Biochemist: The target is a copper-binding protein from Planctomycetota: MQTSRRLLTLGIILGLGLAAGCQRGPSGKDAKGQSYELKGKVTAVDLKKPAVTLDHQDIPGLMKAMQMEFRVEDAKLLEGIKPGDEVKGELVKEDSGPVITRLQKTVREP

The starting nanobody, numbered sequentially, is: DVQLQASGGGSVQAGGSLRLSCVASQNISSFYSMGWYRQVPGSQRERVALIWGPLTFYAGSVEGRFTISRDNAKNSIYLQMNNLKPEDSAVYYCRADGKDSYWGQGTQVTVSS

Predicted structure:
């Protein structure tokens, strides 16, 4: 008799090596228009996603300073933005997660 | 071509637990976010849980009872569902958002009182 074996070829695990555990985001209703100020330094730009990776400052009420990729609402927001630029902007909560809706270069005041 | 395969649904009595799994055909670190949605016939799909970067978000109706998690090494996300209620009965779908958005096939969860 034939044994049918459904082998999901899962790569064996390795475990939890990456200890960067998920944190619970702020509790709250999915209110349209809830927004956060964003400031940081650009480390990468992807015009096709479109997205920008920022080494961002603390975002009060959302998350601590870290480096991560943010989707942008419109690729035009990335025009003229390059790695190394200091930027400020706005994140707005949407169904697939926060998305950048405003982004502009800042110039350090002399 | 990204494929998402959801599994782990089934029938349980109210108060019970289930764990859903969603395995992606590619490295999930390439997605902007991943999450679980559910749909009851005649209604729109509603977001139940989301992982976005280092953060998780939950619908109010499941907060405290459901936990989403991610295992990058297994290209998977999970939904641990505790203290299930009849109103949690639905088809559950996983979703990934990156350059494009992808849905898994649904897995039925049925909670009887």
């Amino acid at each position: 008799m034939q044994t049918s074996r459904r082998l999901l070829t899962l790569g064996i695990i390795l475990g939890l090596g990456l200890a960067a555990g998920c944190q619970r985001g702020p509790s709250g209703k999915d209110a349209k228009g809830q927004s956060y100020e964003l400031k940081g330094k650009v480390t990468a730009v992807d015009l096709k996603k479109p997205a920008v990776t920022l080494d961002h400052q603390d975002i009060p009420g959302l998350m601590k300073a870290m480096q991560m990729e943010f989707r942008v609402e419109d690729a035009k927001l990335l025009e003229g933005i390059k790695p190394g630029d200091e930027v400020k902007g706005e994140l707005v909560k949407e169904d697939s997660g926060p998305v950048i809706t405003r982004l502009q270069k800042t110039v350090r005041e002399p | 071509d990204v494929q998402l395969q959801a599994s782990g649904g089934g029938s349980v009595q109210a108060g019970g637990s289930l764990r859903l799994s969603c395995v992606a055909s590619q490295n999930i670190s390439s997605f902007y976010s991943m999450g679980w949605y559910r749909q009851v016939p005649g209604s729109q799909r509603e977001r139940v849980a989301l992982i976005w970067g280092p953060l998780t978000f939950y619908a109010g109706s499941v907060e405290g009872r459901f936990t989403i998690s991610r295992d990058n090494a297994k290209n998977s996300i999970y939904l641990q569902m505790n203290n299930l209620k009849p109103e949690d009965s639905a088809v559950y779908y996983c979703r990934a958002d990156g350059k494009d958005s992808y849905w898994g096939q649904g897995t039925q969860v049925t909670v009887s009182s």

Structural biologist: All the structures here are computed, and every verdict on binding comes from a prediction rather than a measurement.

Biochemist: What happens with W52->F and T56->D?

Structural biologist: That is a far poorer predicted binder. In the parent, CDR2's W52 lies against the target's M63, M68, F70, G97 and P98, while T56 has no stable contact. The variant cannot be placed reliably. A smaller ring may underfill that greasy patch, though the new charge could also contribute.

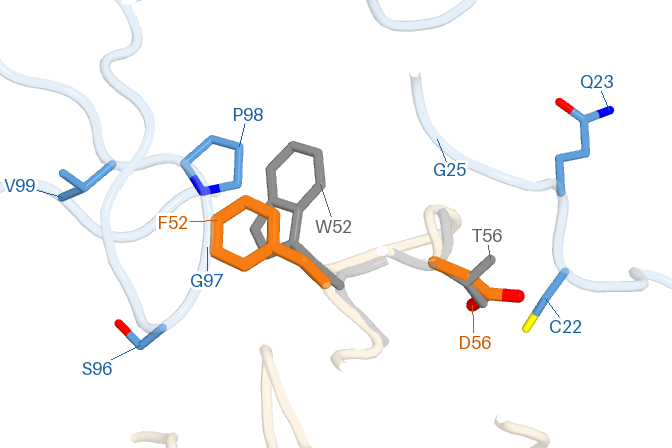
W52->F and T56->D overlaid on the parent's pose, with old side chains gray, new ones orange and target residues, including Q23, G97 and P98, blue. Here and below, any dashes link polar atoms that lie close in one sampled model; only those that persist from model to model count as bonds in the text.

Biochemist: And Y32->G, F57->Y and K99->D together?

Structural biologist: Predicted binding is much poorer, with no dependable pose. The parent's Y32, in CDR1, rests on the target's F70 and R71 and hydrogen-bonds to the backbone of P98. Binder F57 meets target K93, and binder K99 meets target K49. Glycine removes a whole ring, a plausible cost, but the swaps cannot be separated.

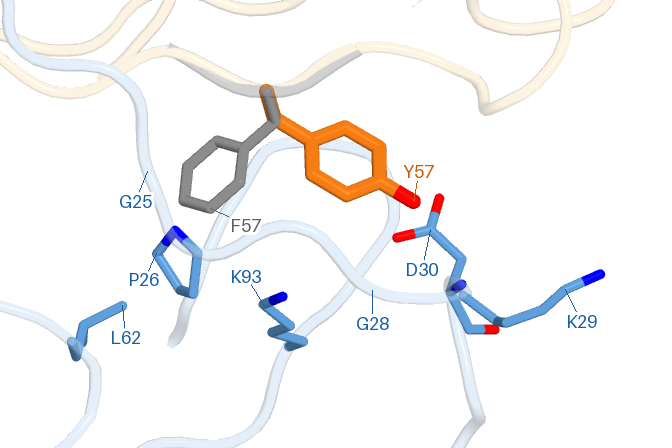
F57->Y on the parent's pose, near target P26, L62 and K93.

Biochemist: How about W52->F with L55->V?

Structural biologist: Again a far poorer predicted binder, with no settled position. The parent's L55 touches the target's L62, so both swaps shorten hydrophobic side chains that reach the target.

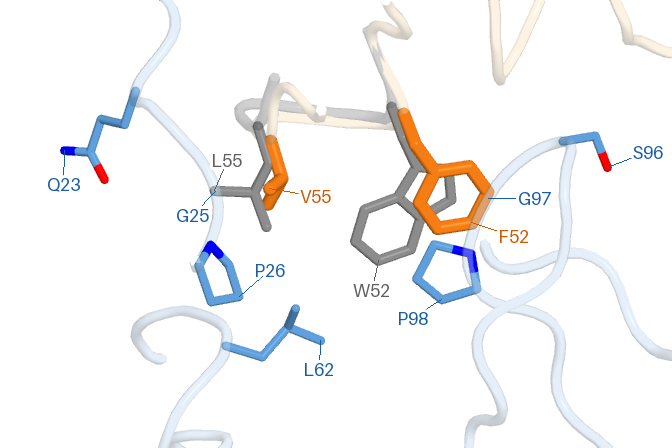
W52->F and L55->V on the parent's pose, near target L62, G97 and P98.

Biochemist: Suppose P54->R joins W52->F and L55->V?

Structural biologist: The result is still a much poorer predicted binder than the parent. CDR2's P54 normally nestles against the target's M63, M66 and M68, an unlikely home for a long, charged arginine. The other swaps already lose the pose without it, however, so its own effect is hidden.

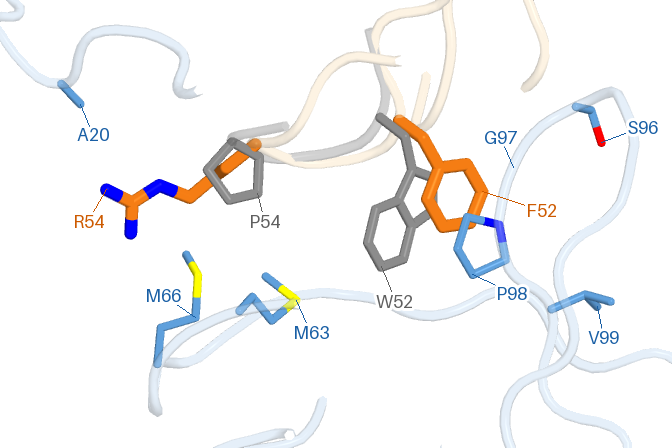
W52->F and P54->R on the parent's pose, near target M63, M66 and P98.

Biochemist: What about Y32->A, L50->V and L55->T?

Structural biologist: This is a far poorer predicted binder whose placement is uncertain. Besides removing the ring at binder position 32, it trims the leucines that touch the target's S96 and L62. The combined loss of packing may be too much.

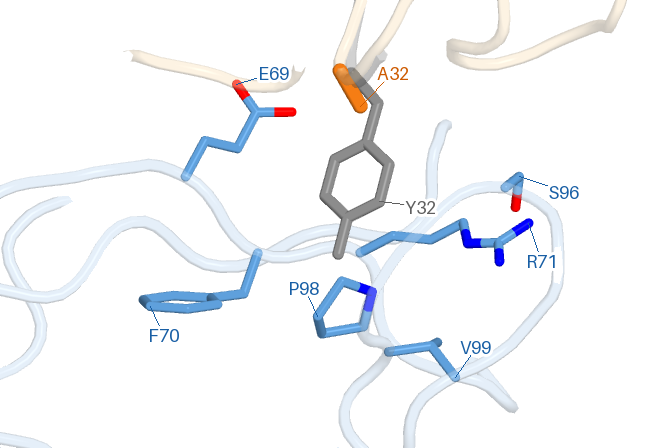
Y32->A on the parent's pose, near target F70, R71 and P98.

Biochemist: And Y58->I with K99->P?

Structural biologist: That is a better predicted binder, and it becomes the parent. Neither residue at binder position 58 holds a steady contact, and P99 only grazes the target's K49, which the lysine lay against. The pose shifts, bringing binder F57 onto target L62. Proline might stiffen CDR3, but the contacts alone do not explain the gain.

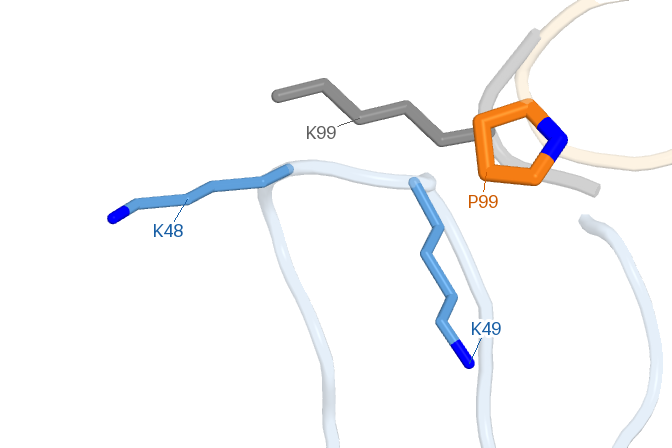
K99->P beside target K48 and K49.

Biochemist: From there, what do Y32->F, I58->Y and G98->T do?

Structural biologist: They give a better predicted binder, so all are carried forward. In the parent, Y32 touches the target's K49 and R71. After another shift, F32 reaches A51 and E69 as well, so a ring without the hydroxyl may sit more snugly there. The restored Y58 meets target R24, while binder T98 has no stable contact. No single swap can take the credit.

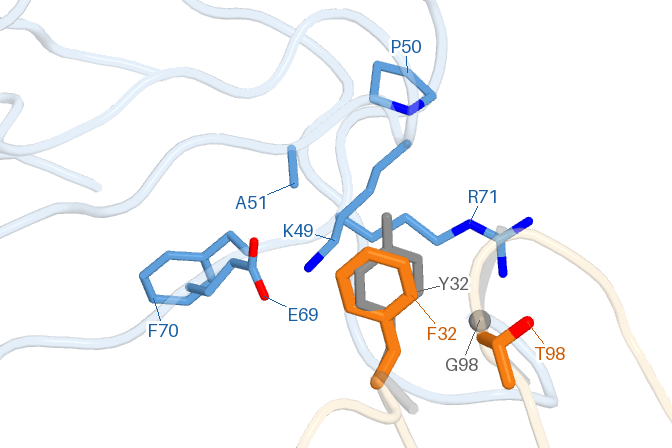
Y32->F and G98->T, with the old binder laid onto the new pose, near target K49, A51, E69 and R71.

Biochemist: How do W52->L, T56->Q and Y58->G fare?

Structural biologist: They make a much poorer predicted binder, with no trustworthy pose. The parent's W52 covers its hydrophobic patch and hydrogen-bonds to the backbone of target P98, which a leucine side chain cannot do. Binder T56 and Y58 lie along the target's C22 to G25, so that contact may suffer too.

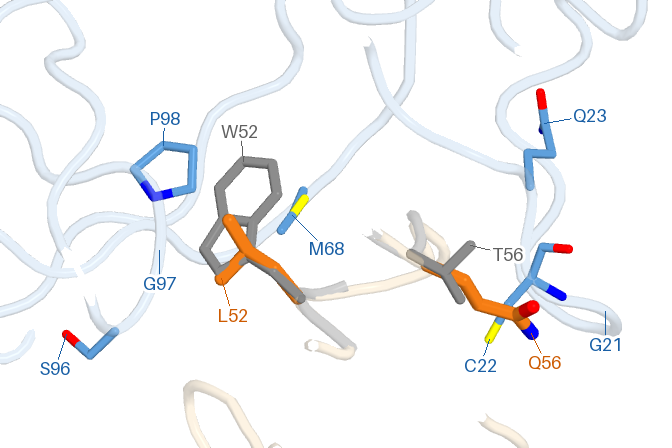
W52->L and T56->Q on the parent's pose, near target C22, Q23, M68 and P98.

Biochemist: What about P54->G and P99->G?

Structural biologist: Predicted binding is far poorer. The binder moves, and neither glycine keeps a steady contact. Position 54 loses the target's M63, M66 and M68 and a backbone hydrogen bond with Q23, while position 99 loses K49. Binder D97 gains a hydrogen bond to target S96, but that apparently cannot offset lost packing and, presumably, floppier loops.

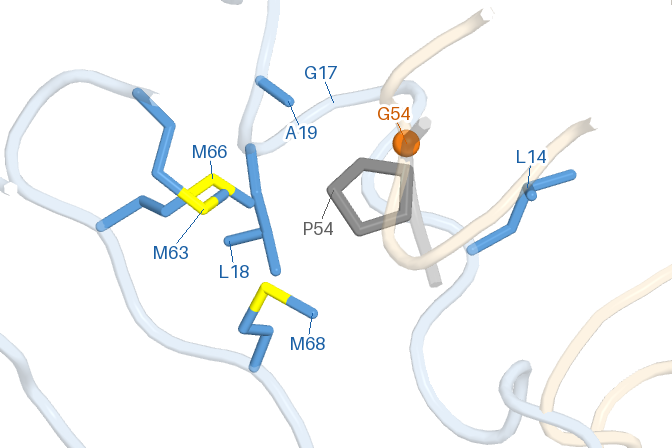
P54->G near target M63, M66 and M68.

Biochemist: And S33->Q with L55->I?

Structural biologist: The pair is a far poorer predicted binder, and no clear pose emerges. The parent's small S33 hydrogen-bonds to the backbone of target S96, where glutamine may be too long. Isoleucine could also fit differently against target L62.

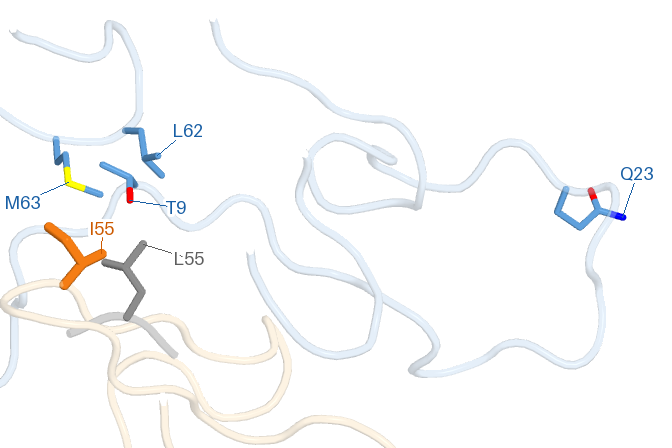
L55->I near target L62 and M63.

Biochemist: What comes of L50->K and D97->N?

Structural biologist: A much poorer predicted binder, again without a reliable placement. Both original side chains rest on the target's S96. Burying a lysine's charge there could be costly, though the asparagine's share is unknown.

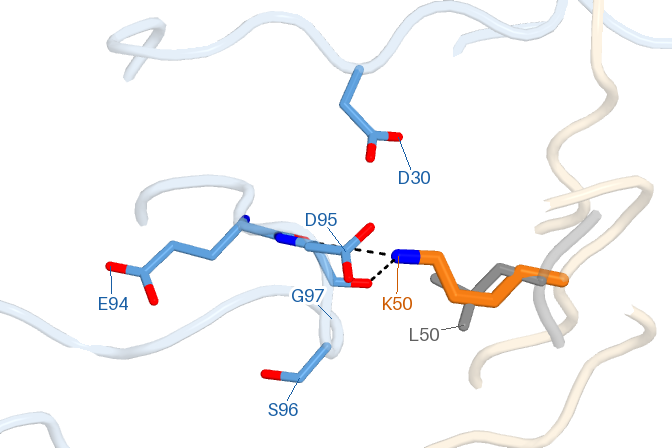
L50->K near target D95, S96 and G97.

Biochemist: Suppose we go back, with F32->Y and P99->K?

Structural biologist: That is a poorer predicted binder. Y32 hydrogen-bonds to the backbones of target R71 and P98 and touches F70, but gives up K49, A51 and E69. Binder K99 merely brushes target K48 and K49. As the pose moves, framework Y37 loses its hold on target D95. New hydrogen bonds need not pay for contacts lost elsewhere.

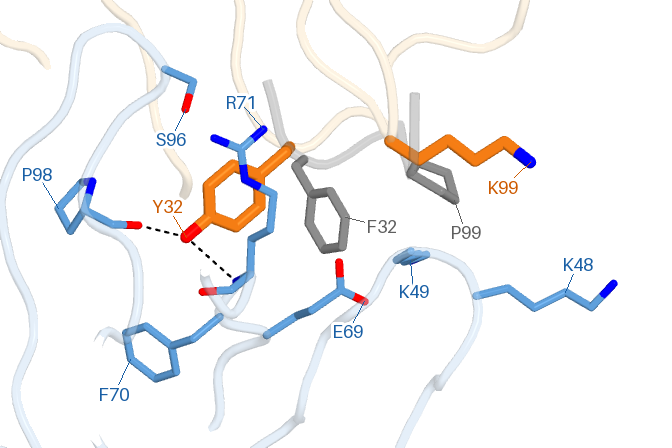
F32->Y and P99->K near target K48, K49, R71 and P98.

Biochemist: How about W52->Y and F57->M?

Structural biologist: This too is a poorer predicted binder. Y52 hydrogen-bonds to the backbones of target R71 and P98 but no longer covers M63 or F70. Binder M57 reaches only P98, whereas phenylalanine touches the target's G25, P26, L62 and K93. The shift also breaks the bond from binder Y37 to target D95 and pulls binder P54 off M63. Broad rings seem to suit this surface.

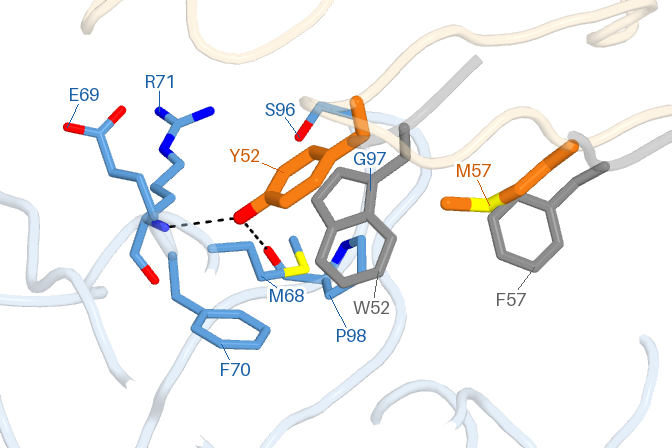
W52->Y and F57->M near target M68, R71 and P98.

Biochemist: And W52->F with P54->R in this parent?

Structural biologist: It is a far poorer predicted binder, with no convincing pose. Both swaps disturb the residues covering the target's methionines, and phenylalanine also lacks the ring nitrogen that can bond to the backbone of P98.

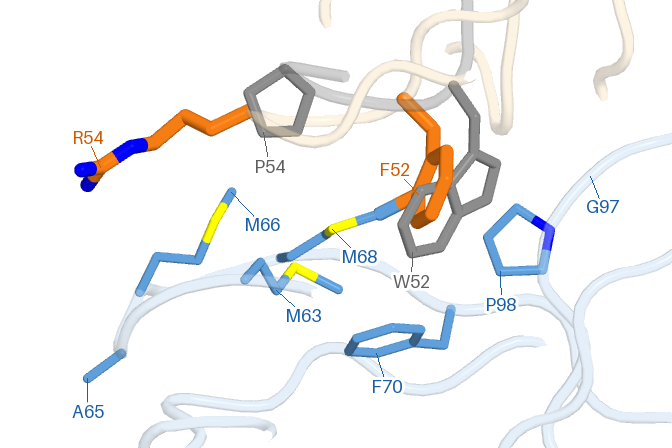
W52->F and P54->R on the parent's pose, near target M63, M66, M68 and F70.

Biochemist: What do P54->I, T56->I and P99->V give?

Structural biologist: Another much poorer predicted binder that cannot be placed with confidence. Isoleucine and valine are hydrophobic, so greasiness alone seems insufficient. The prolines may be shaping their loops, although the change beside the target's C22 clouds that reading.

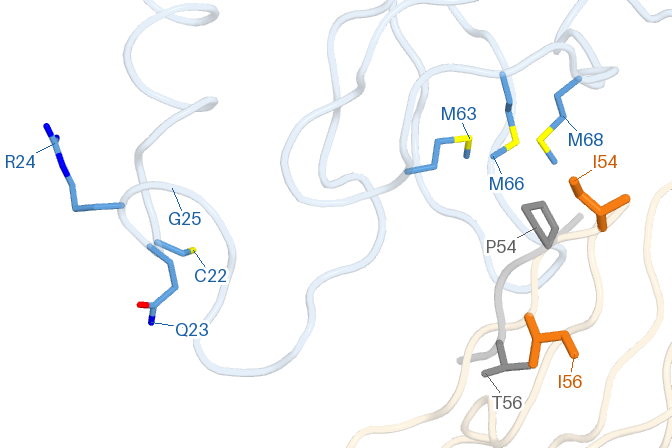
P54->I and T56->I on the parent's pose, near target C22, Q23, M63 and M66.

Biochemist: And T56->S with D97->F?

Structural biologist: That makes a better predicted binder and the new parent. The pose shifts, and S56 lets go of the target's C22 and the backbone bonds with Q23 and G25, so those appear dispensable. In CDR3, F97 rests on target S96 as the aspartate did. Removing a negative charge near the target's D95 may help, but neither swap is seen alone.

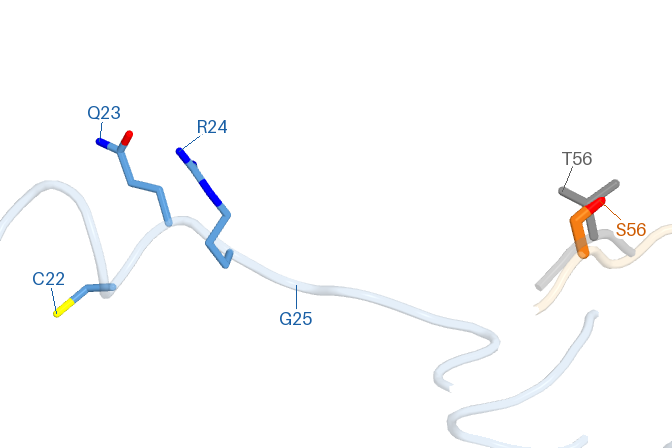
T56->S beside target C22, Q23, R24 and G25.

Biochemist: What about L55->T and S56->G?

Structural biologist: It is about as good a predicted binder as the parent, which stays. T55 trades packing on the target's L62 and M63 for a hydrogen bond to the backbone of L62, and binder position 56 remains free. With the shift, framework R47 loses its salt bridge to target D30. Threonine's tolerance here hints that the earlier loss with L55->T owed more to Y32->A or L50->V, though the parent differed.

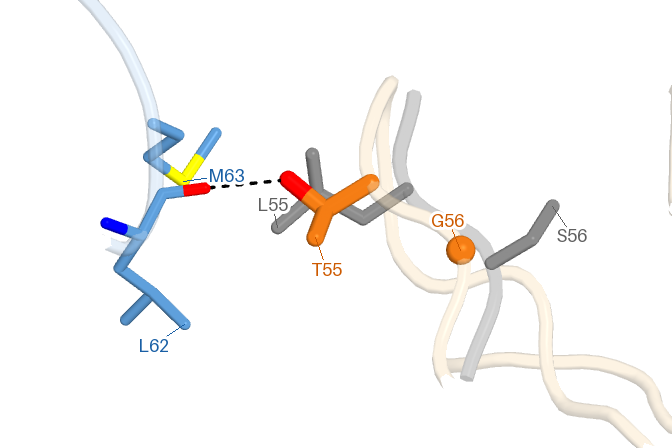
L55->T and S56->G near target L62 and M63.

Biochemist: Which design is best overall?

Structural biologist: The one carrying Y32->F, T56->S, D97->F, G98->T and K99->P. It is a far better predicted binder than the start, with a confidently modelled interface.

Its sequence is: DVQLQASGGGSVQAGGSLRLSCVASQNISSFFSMGWYRQVPGSQRERVALIWGPLSFYAGSVEGRFTISRDNAKNSIYLQMNNLKPEDSAVYYCRAFTPDSYWGQGTQVTVSS

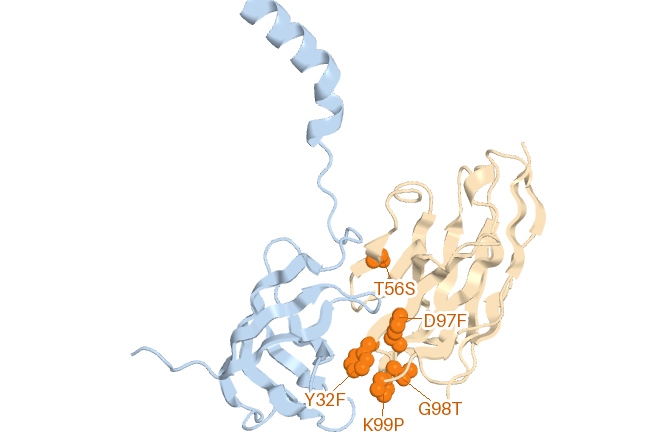
The final complex, with the target pale blue, the binder pale orange and side chains that differ from the start as orange spheres.

Biochemist: So what does this target want from a binder?

Structural biologist: The predictions favor a hydrophobic CDR2. Binder W52 covers the target's L62, M63, M68, F70 and P98, P54 sits against its methionines, and F57 spans L62, K93 and P98. Binder position 55 accepts leucine or threonine, and position 56 can be small. On the flank, the favored pairing is binder F32, against target K49, A51, E69 and R71, with binder P99 on K49.

Around the target's D95 and S96, the predictions favor mixed chemistry. Binder Y37, R47 and R95 make polar contacts with D95, a small S33 bonds to the backbone of S96, and L50 and F97 pack against it. Binder R47 and E63 add salt bridges to target D30 and K29.

They disfavor replacing W52 or either proline, stripping the ring from position 32, lengthening S33 or putting a charge at position 50. Since the swaps always come in groups, each preference is an inference, strongest for W52 and P54, where every variant that replaces them is a poorer predicted binder.